Shaping a nanobody against a Rhizobium RpfG family phosphodiesterase

Our target came from a Rhizobium response regulator, a c-di-GMP phosphodiesterase of the RpfG family: MSKEHSEQPVVLVVEDEYLLAFDLADSLGDRDLIVLGPAPTIAQALSLIAETDEIDCAILDVSIKGEMVFPVAEALSERGIPFVFTTGYEKSVFGERFSDIEVYSKPLDIERVTTEISTLAHDHCVKRGHA

Our starting binder was a nanobody of 123 residues: EVQLVESGGGLVQPGGSLRLSCAASGFDLSKDLMSWVRQAPGKGLEWVATIYGEEGETDYVDSVQGRFTISRDNAKKSLYLQMNSLRAEDTAVYYCARFPLSKDVSEDNTYKRGQGTLVTVSS

Computed backbone of the complex, before any changes:
């Protein structure tokens, strides 16, 4: 496996179900992605976004401790960071906002989700390293 | 190099107590999210408890609430799980796990899990 630091994309995980976060982290790590999180609250997620320059992609659970994750999605959008949603709810909770964002229904196909994340994260990592 | 080494497992009777320890090195555990997870024989992983944040915010799975206490000692670089009122269903291999919450992603900022320590609750 390649061990080059500059080629390891960073993925933020915003998830309050730690077992799911564990499974995601294992799969992402197997793809040589750096996992940031899980951020178990919206406040922690926003803090990480504000304080971390190098985030290449994010996986956002729609509901975190009973609150909708949309402020986190807005912060990521402002920085041009790609993301996907995971949910146990129907897509109607999104309305027109974020209608072009991929949504994965729980129970997750971990390998499918982390494959898509790897693609998005790598593409973003190349762009931010582009001279 | 992030290292996590669990210890303190053993055989204990129902209703007994046991304290697990996790020696951490290679990172500042006060800045990350630290968890205990477990795997019972023939079953998948189950999350048990997490400690995070400057003030040591904690979360527990419902089945251990009020019986288990997660704690950390930043000076000793150690994470603990105090397990009281143990039941047969608590029998499992217990793992210490670390998730980065650090602002600095330039180093070894990956998820890590130790090799585990076995707890057997049996008469």
């Amino acid at each position: 496996m390649s061990k080059e630091h500059s080629e390891q994309p960073v993925v933020l995980v915003v998830e309050d179900e730690y077992l799911l976060a564990f499974d995601l982290a294992d799969s992402l790590g197997d793809r040589d992605l750096i996992v940031l999180g899980p951020a178990p609250t919206i406040a922690q997620a926003l803090s990480l976004i504000a304080e971390t320059d190098e985030i290449d992609c994010a996986i956002l659970d729609v509901s975190i401790k009973g609150e909708m994750v949309f402020p986190v999605a807005e912060a990521l959008s402002e920085r041009g960071i790609p993301f996907v949603f995971t949910t146990g709810y129907e897509k109607s909770v999104f309305g027109e906002r974020f209608s072009d964002i991929e949504v994965y229904s729980k129970p997750l196909d971990i390998e499918r989700v982390t494959t898509e994340i790897s693609t998005l994260a790598h593409d973003h990592c190349v762009k931010r390293g582009h001279a | 190099e992030v290292q996590l080494v669990e210890s303190g497992g053993g055989l204990v009777q129902p209703g007994g107590s046991l304290r697990l320890s996790c020696a951490a090195s290679g990172f500042d555990l006060s800045k990350d999210l630290m968890s205990w997870v477990r795997q019972a024989p023939g079953k998948g992983l189950e999350w048990v408890a997490t400690i995070y944040g400057e003030e040591g915010e904690t979360d527990y799975v419902d089945s251990v609430q009020g019986r288990f206490t997660i704690s950390r000692d930043n000076a000793k670089k150690s994470l603990y799980l105090q397990m009281n009122s143990l039941r047969a269903e608590d029998t499992a291999v217990y793992y210490c796990a670390r998730f980065p919450l650090s602002k600095d992603v330039s180093e070894d900022n990956t998820y890590k899990r130790g090799q585990g320590t076995l707890v057997t609750v049996s008469s």

The site on the target took in a helix bearing Tyr18, Phe22 and Ala25, a strand from Ile34 to Leu36, and the following loop through Gly37, Pro38 and Pro40. Numbering is sequential along each chain, with no antibody scheme. The structures and binding effects were all computed, not measured, and may be mistaken. Each round began from the best design so far, which I will call the reference.

Round one was Leu101Gln, in the binder's CDR3, where leucine had rested against target Gly37. Predicted binding strength seemed higher than for the reference, and the substitution was kept. Glutamine formed hydrogen bonds to the target's Pro38 backbone and to Gln44, so its amide probably satisfied polar partners that leucine could not.

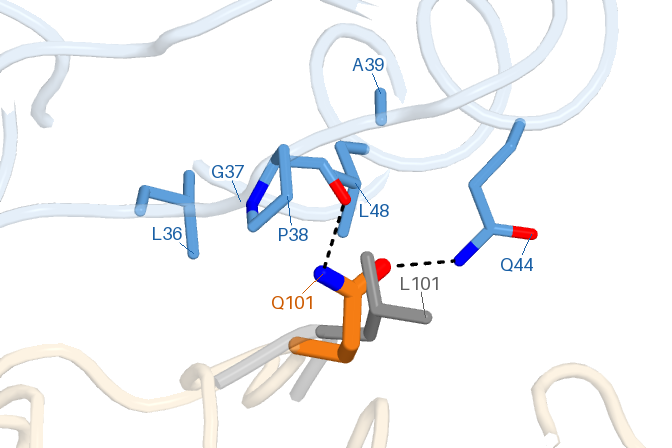
Leu101Gln beside target Gly37, Pro38 and Gln44, with the old side chain gray, the new one orange and target residues blue. Each close-up shows one of several predicted models, with close polar atoms joined by dashes; the text counts only contacts that most of the models share.

Round two paired Lys103Arg and Ser106Asp in CDR3. Lysine had touched target Glu51, while serine had no steady partner. Predicted affinity was retained, and the reference stood. Arginine lay against target Val10 and Thr52, aspartate found no partner, and binder Tyr111 lost target Phe22, apparently an even trade.

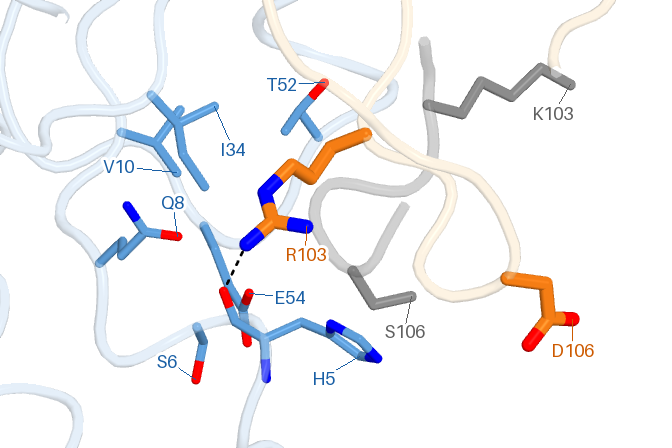
Lys103Arg and Ser106Asp with target Val10, Thr52 and Glu54.

Round three tried Tyr52Ser in CDR2, where the ring had covered target Pro40 and Thr41. The variant was predicted to bind far worse. Serine made no lasting contact, binder Leu33 lost target Pro40, and hydrogen bonds to target Tyr18 and Gln44 disappeared. Aromatic rings sit well on proline, and this one likely steadied its neighbors too.

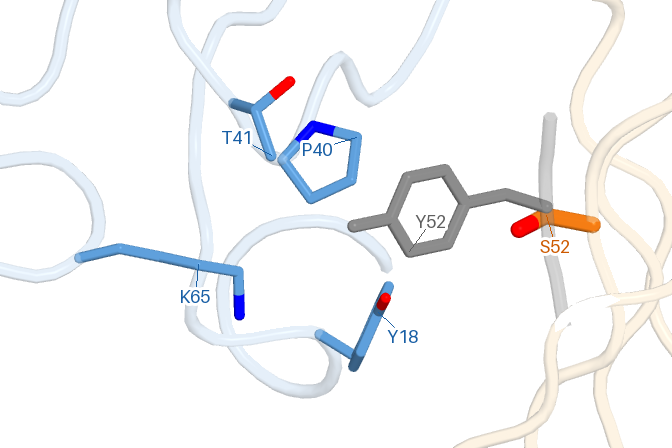
Tyr52Ser with target Tyr18, Pro40 and Thr41.

Round four combined Phe99His and Ser102Gly in CDR3. Phenylalanine had nestled among target Ala21, Phe22, Ala25, Gly37 and Pro38, and serine had grazed Leu36. The computed effect on binding was detrimental. Histidine kept only Phe22 and Pro38, and binder Gln101 lost its bond to target Gln44. A smaller, polar ring may suit this greasy patch poorly, though glycine could also have loosened the loop.

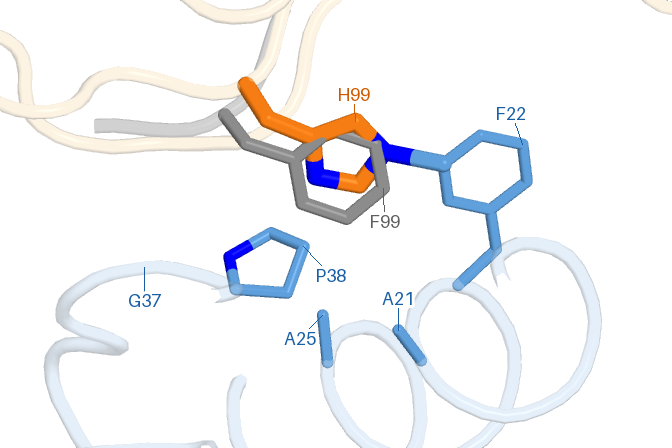
Phe99His among target Ala21, Phe22, Ala25 and Pro38.

Round five was Tyr111Phe, at a CDR3 position lying against target Phe22, Ala25 and Asp26. The modelled interface was plausibly as stable as before, and the reference was unchanged. Phenylalanine met the same residues, suggesting that the hydroxyl had added little.

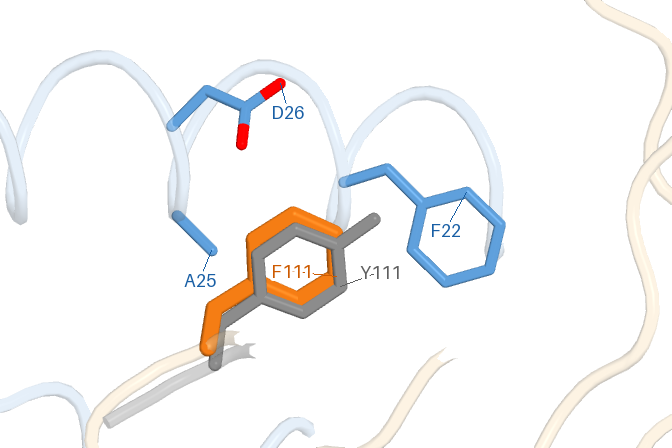
Tyr111Phe against target Phe22, Ala25 and Asp26.

Round six brought Gln101Leu and Ser102Thr. Glutamine had bonded to target Pro38 and Gln44, and serine had brushed Leu36. Predicted binding strength seemed lower than for the reference. Leucine only skimmed the surface, while threonine behaved much like serine. Given round one, the missing hydrogen bonds were the likely cost.

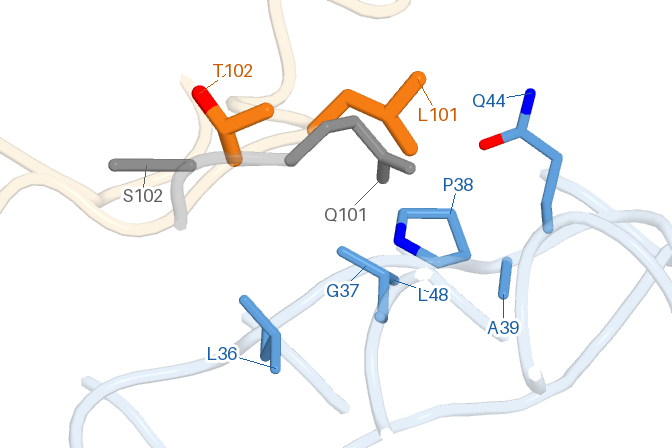
Gln101Leu and Ser102Thr near target Leu36, Pro38 and Gln44.

Round seven joined Leu33Ile in CDR1 with Asp108Glu in CDR3. Leucine had leaned on target Tyr18 and Pro40, and aspartate had no regular contact. Computed affinity diminished sharply. Isoleucine merely grazed target Pro38, glutamate stayed free, and binder Tyr52 lost target Pro40. Branching nearer the backbone may have spoiled the fit at position 33, although neither substitution was tested alone.

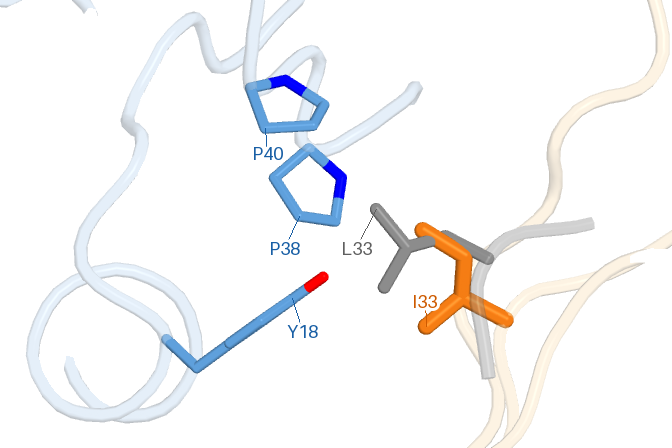
Leu33Ile with target Tyr18, Pro38 and Pro40.

Round eight tested Asp59Val in CDR2 and Ala97Met in CDR3. Aspartate had made a hydrogen bond to target Tyr18 and a salt bridge to Lys65, while alanine scarcely reached Phe22. This variant was expected to bind worse. Valine still touched Tyr18 and methionine settled against Phe22, but both polar links were gone, which probably outweighed the added packing.

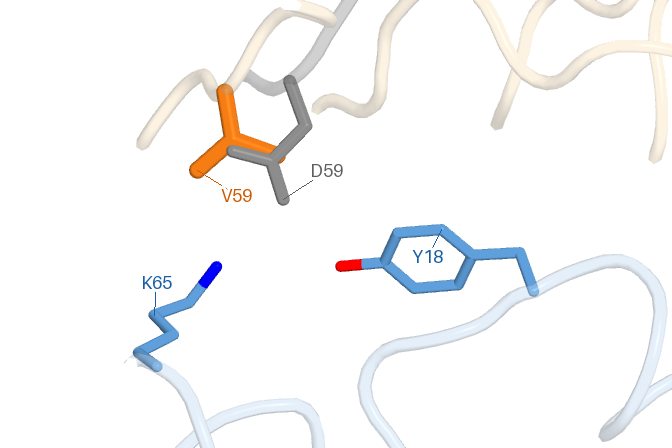
Asp59Val beside target Tyr18 and Lys65.

Round nine made Val105Ser and Tyr111Trp in CDR3. Valine had contacted target Val10, and tyrosine Phe22, Ala25 and Asp26. The predicted effect on binding was neutral, and neither was kept. Tryptophan stayed on Phe22 and gained a hydrogen bond to Asp26, but serine let go of Val10, and binder Val37 lost target Phe22. Gains and losses may have cancelled.

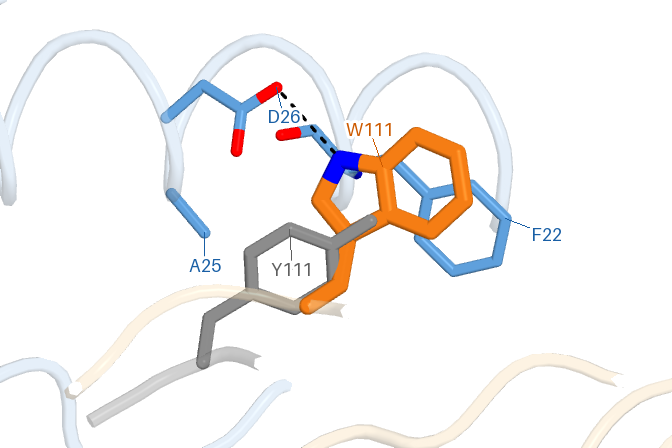
Tyr111Trp against target Phe22, Ala25 and Asp26.

Round ten combined Pro100Arg and Tyr111Ile, again in CDR3. Proline had shared a backbone hydrogen bond with target Gly37, and tyrosine had lain along the target helix. The modelled interface was plausibly more stable, and both substitutions entered the reference. Arginine preserved the backbone bond and reached target Ile34, while isoleucine held Phe22 and Ala25 but left Asp26. Arginine's long aliphatic stem perhaps added useful packing, but we cannot divide the credit.

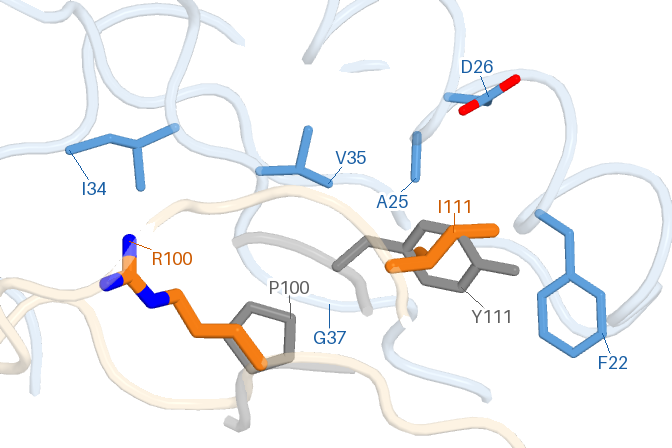
Pro100Arg and Tyr111Ile with target Phe22, Ala25, Ile34 and Gly37.

Round eleven was Thr110Ser, at a CDR3 residue with no stable hold on the target. Predicted binding strength seemed level with the reference, so threonine stayed. Serine found no partner either, which presumably explained why the methyl group went unmissed.

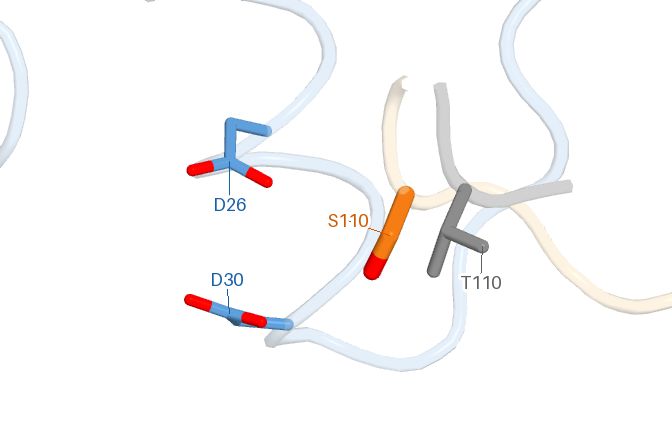
Thr110Ser with target Asp26 and Asp30.

Round twelve paired Thr50Met in CDR2 with Arg100Val. Threonine had sat against target Tyr18, and arginine had engaged Ile34 and Gly37. Predicted affinity fell far below that of the reference. The binder could not be placed reliably, leaving no contacts to interpret. Methionine might have crowded Tyr18, or valine strained the loop, but those are guesses.

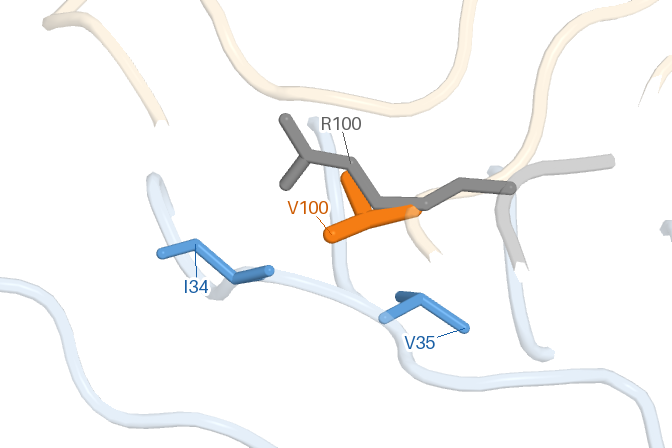
Arg100Val with target Ile34 and Val35.

Round thirteen tried Leu33Ile with Arg100Ser. Leucine had touched target Tyr18, Pro38 and Pro40, and arginine Ile34 and Gly37. The variant was computed to bind much worse. Isoleucine retained only Pro38, serine just brushed Gly37 without the backbone bond, and binder Gln101 lost its bond to target Gln44. This echoed round seven, although either substitution could have unseated the loops.

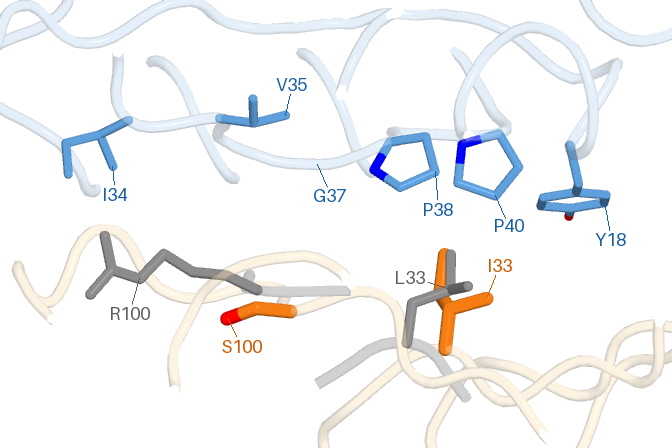
Leu33Ile and Arg100Ser with target Tyr18, Ile34, Gly37 and Pro40.

Round fourteen introduced Ser35Lys in CDR1 and Phe99Ile. Serine had lightly touched target Phe22, and phenylalanine had filled the space between that helix and target Pro38. The predicted effect on binding was severely detrimental. No trustworthy bound arrangement emerged. Burying a charge and losing the ring were both possible causes.

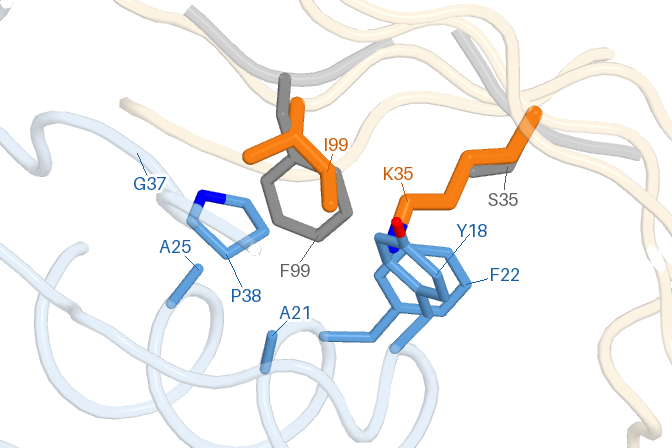
Phe99Ile and Ser35Lys, laid onto the earlier design's pose, near target Tyr18, Phe22 and Pro38.

Round fifteen combined Gly53Tyr in CDR2 with Arg100Ser. Glycine had no steady partner, while arginine had held target Ile34 and Gly37. The modelled interface was plausibly far less stable. The new tyrosine made no lasting contact, serine hardly reached Gly37, and binder Gln101 lost its bonds to target Pro38 and Gln44, although binder Tyr52 gained contacts. Both Ser100 variants had lost the backbone bond, hinting that serine supported this stretch poorly, but it was never tested alone.

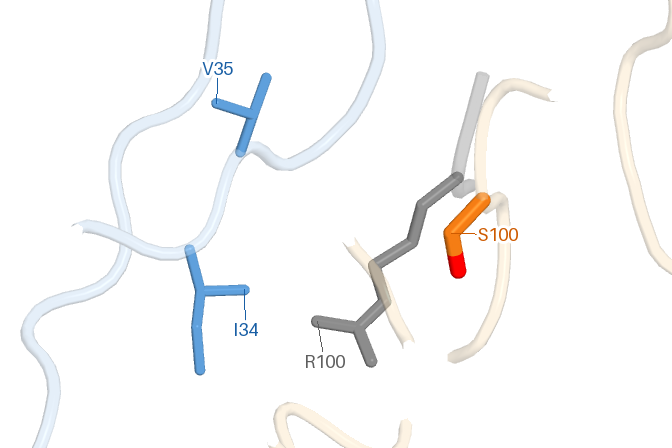
Arg100Ser with target Ile34 and Val35.

Round sixteen made Lys103Leu and Thr110Ser. Lysine had lain on target Val10 and Thr52 and formed a salt bridge with Glu54, while threonine had been unengaged. Predicted binding strength seemed higher than for the reference, and both were carried forward. Leucine packed against those same target residues, serine bonded to the backbone of target Val35, and binder Phe99 slipped off target Gly37. Because Thr110Ser alone had been neutral, the gain probably needed leucine, through its hydrophobic fit or by helping serine find its partner.

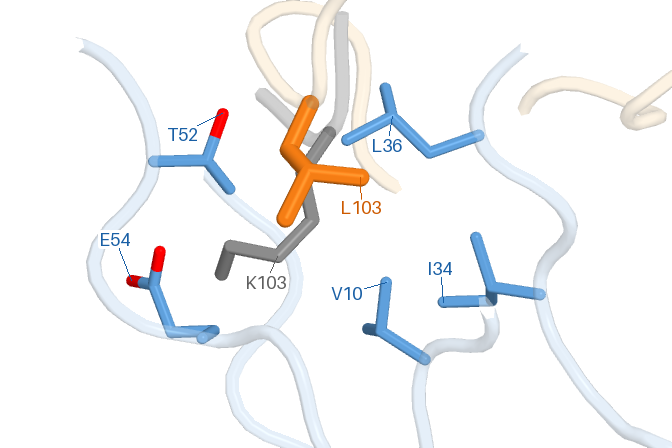
Lys103Leu among target Val10, Thr52 and Glu54.

Round seventeen was Leu33Met, where leucine had rested on target Tyr18 and Pro40. The variant was predicted to bind worse. Methionine touched both and added Pro38, so the contacts did not explain the result. Ordering a more flexible side chain may have carried a cost.

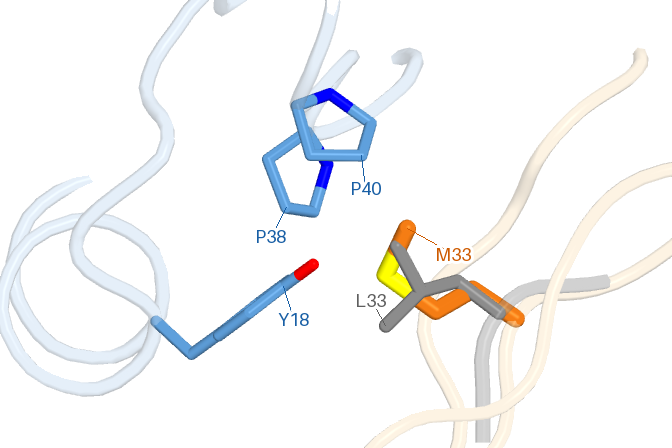
Leu33Met with target Tyr18, Pro38 and Pro40.

Round eighteen tested Ser106Asp alone, where serine had no consistent contact. The computed effect on binding was neutral, and serine stayed. Aspartate also remained unengaged, as in round two, suggesting a position outside the interface.

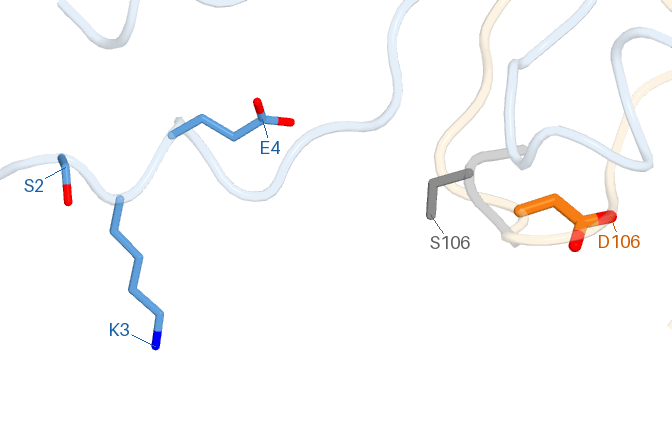
Ser106Asp with target Ser2, Lys3 and Glu4.

The best design was therefore that of round sixteen, carrying Pro100Arg, Leu101Gln, Lys103Leu, Thr110Ser and Tyr111Ile. It was predicted to bind far better than the start, with a confidently modelled interface.

Here is its sequence: EVQLVESGGGLVQPGGSLRLSCAASGFDLSKDLMSWVRQAPGKGLEWVATIYGEEGETDYVDSVQGRFTISRDNAKKSLYLQMNSLRAEDTAVYYCARFRQSLDVSEDNSIKRGQGTLVTVSS

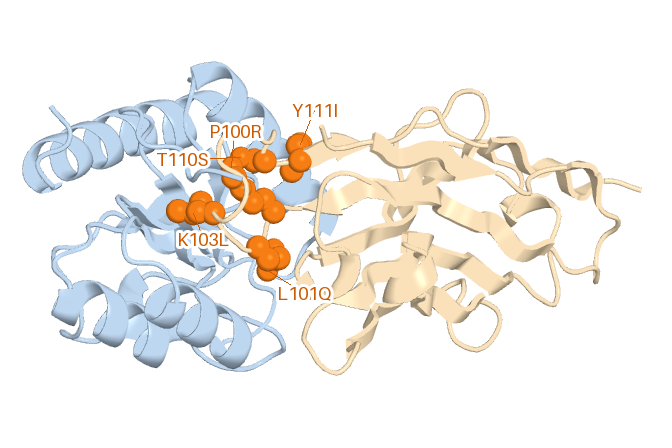
The final complex, with the target pale blue, the binder pale orange and side chains that differ from the start as orange spheres.

So what did this target want from a binder? Around target Tyr18 and Pro40, the predictions favored keeping the binder's leucine at 33, aromatic ring at 52 and aspartate at 59, which also reached target Lys65. Against the target's Phe22 helix they favored phenylalanine at 99 and accepted several hydrophobic side chains at 111. Along the target's strand and loop, the clearest preference was for a hydrogen-bonding glutamine at 101. Arginine at 100, leucine at 103 and serine at 110 were favored too, though each arrived as part of a pair.

The predictions argued against shrinking binder Tyr52 or replacing Leu33, even with a similar residue. On the less certain evidence of paired substitutions, they also disfavored removing the charge at 59, giving up phenylalanine at 99, placing serine or valine at 100, and putting long side chains at 35 or 50.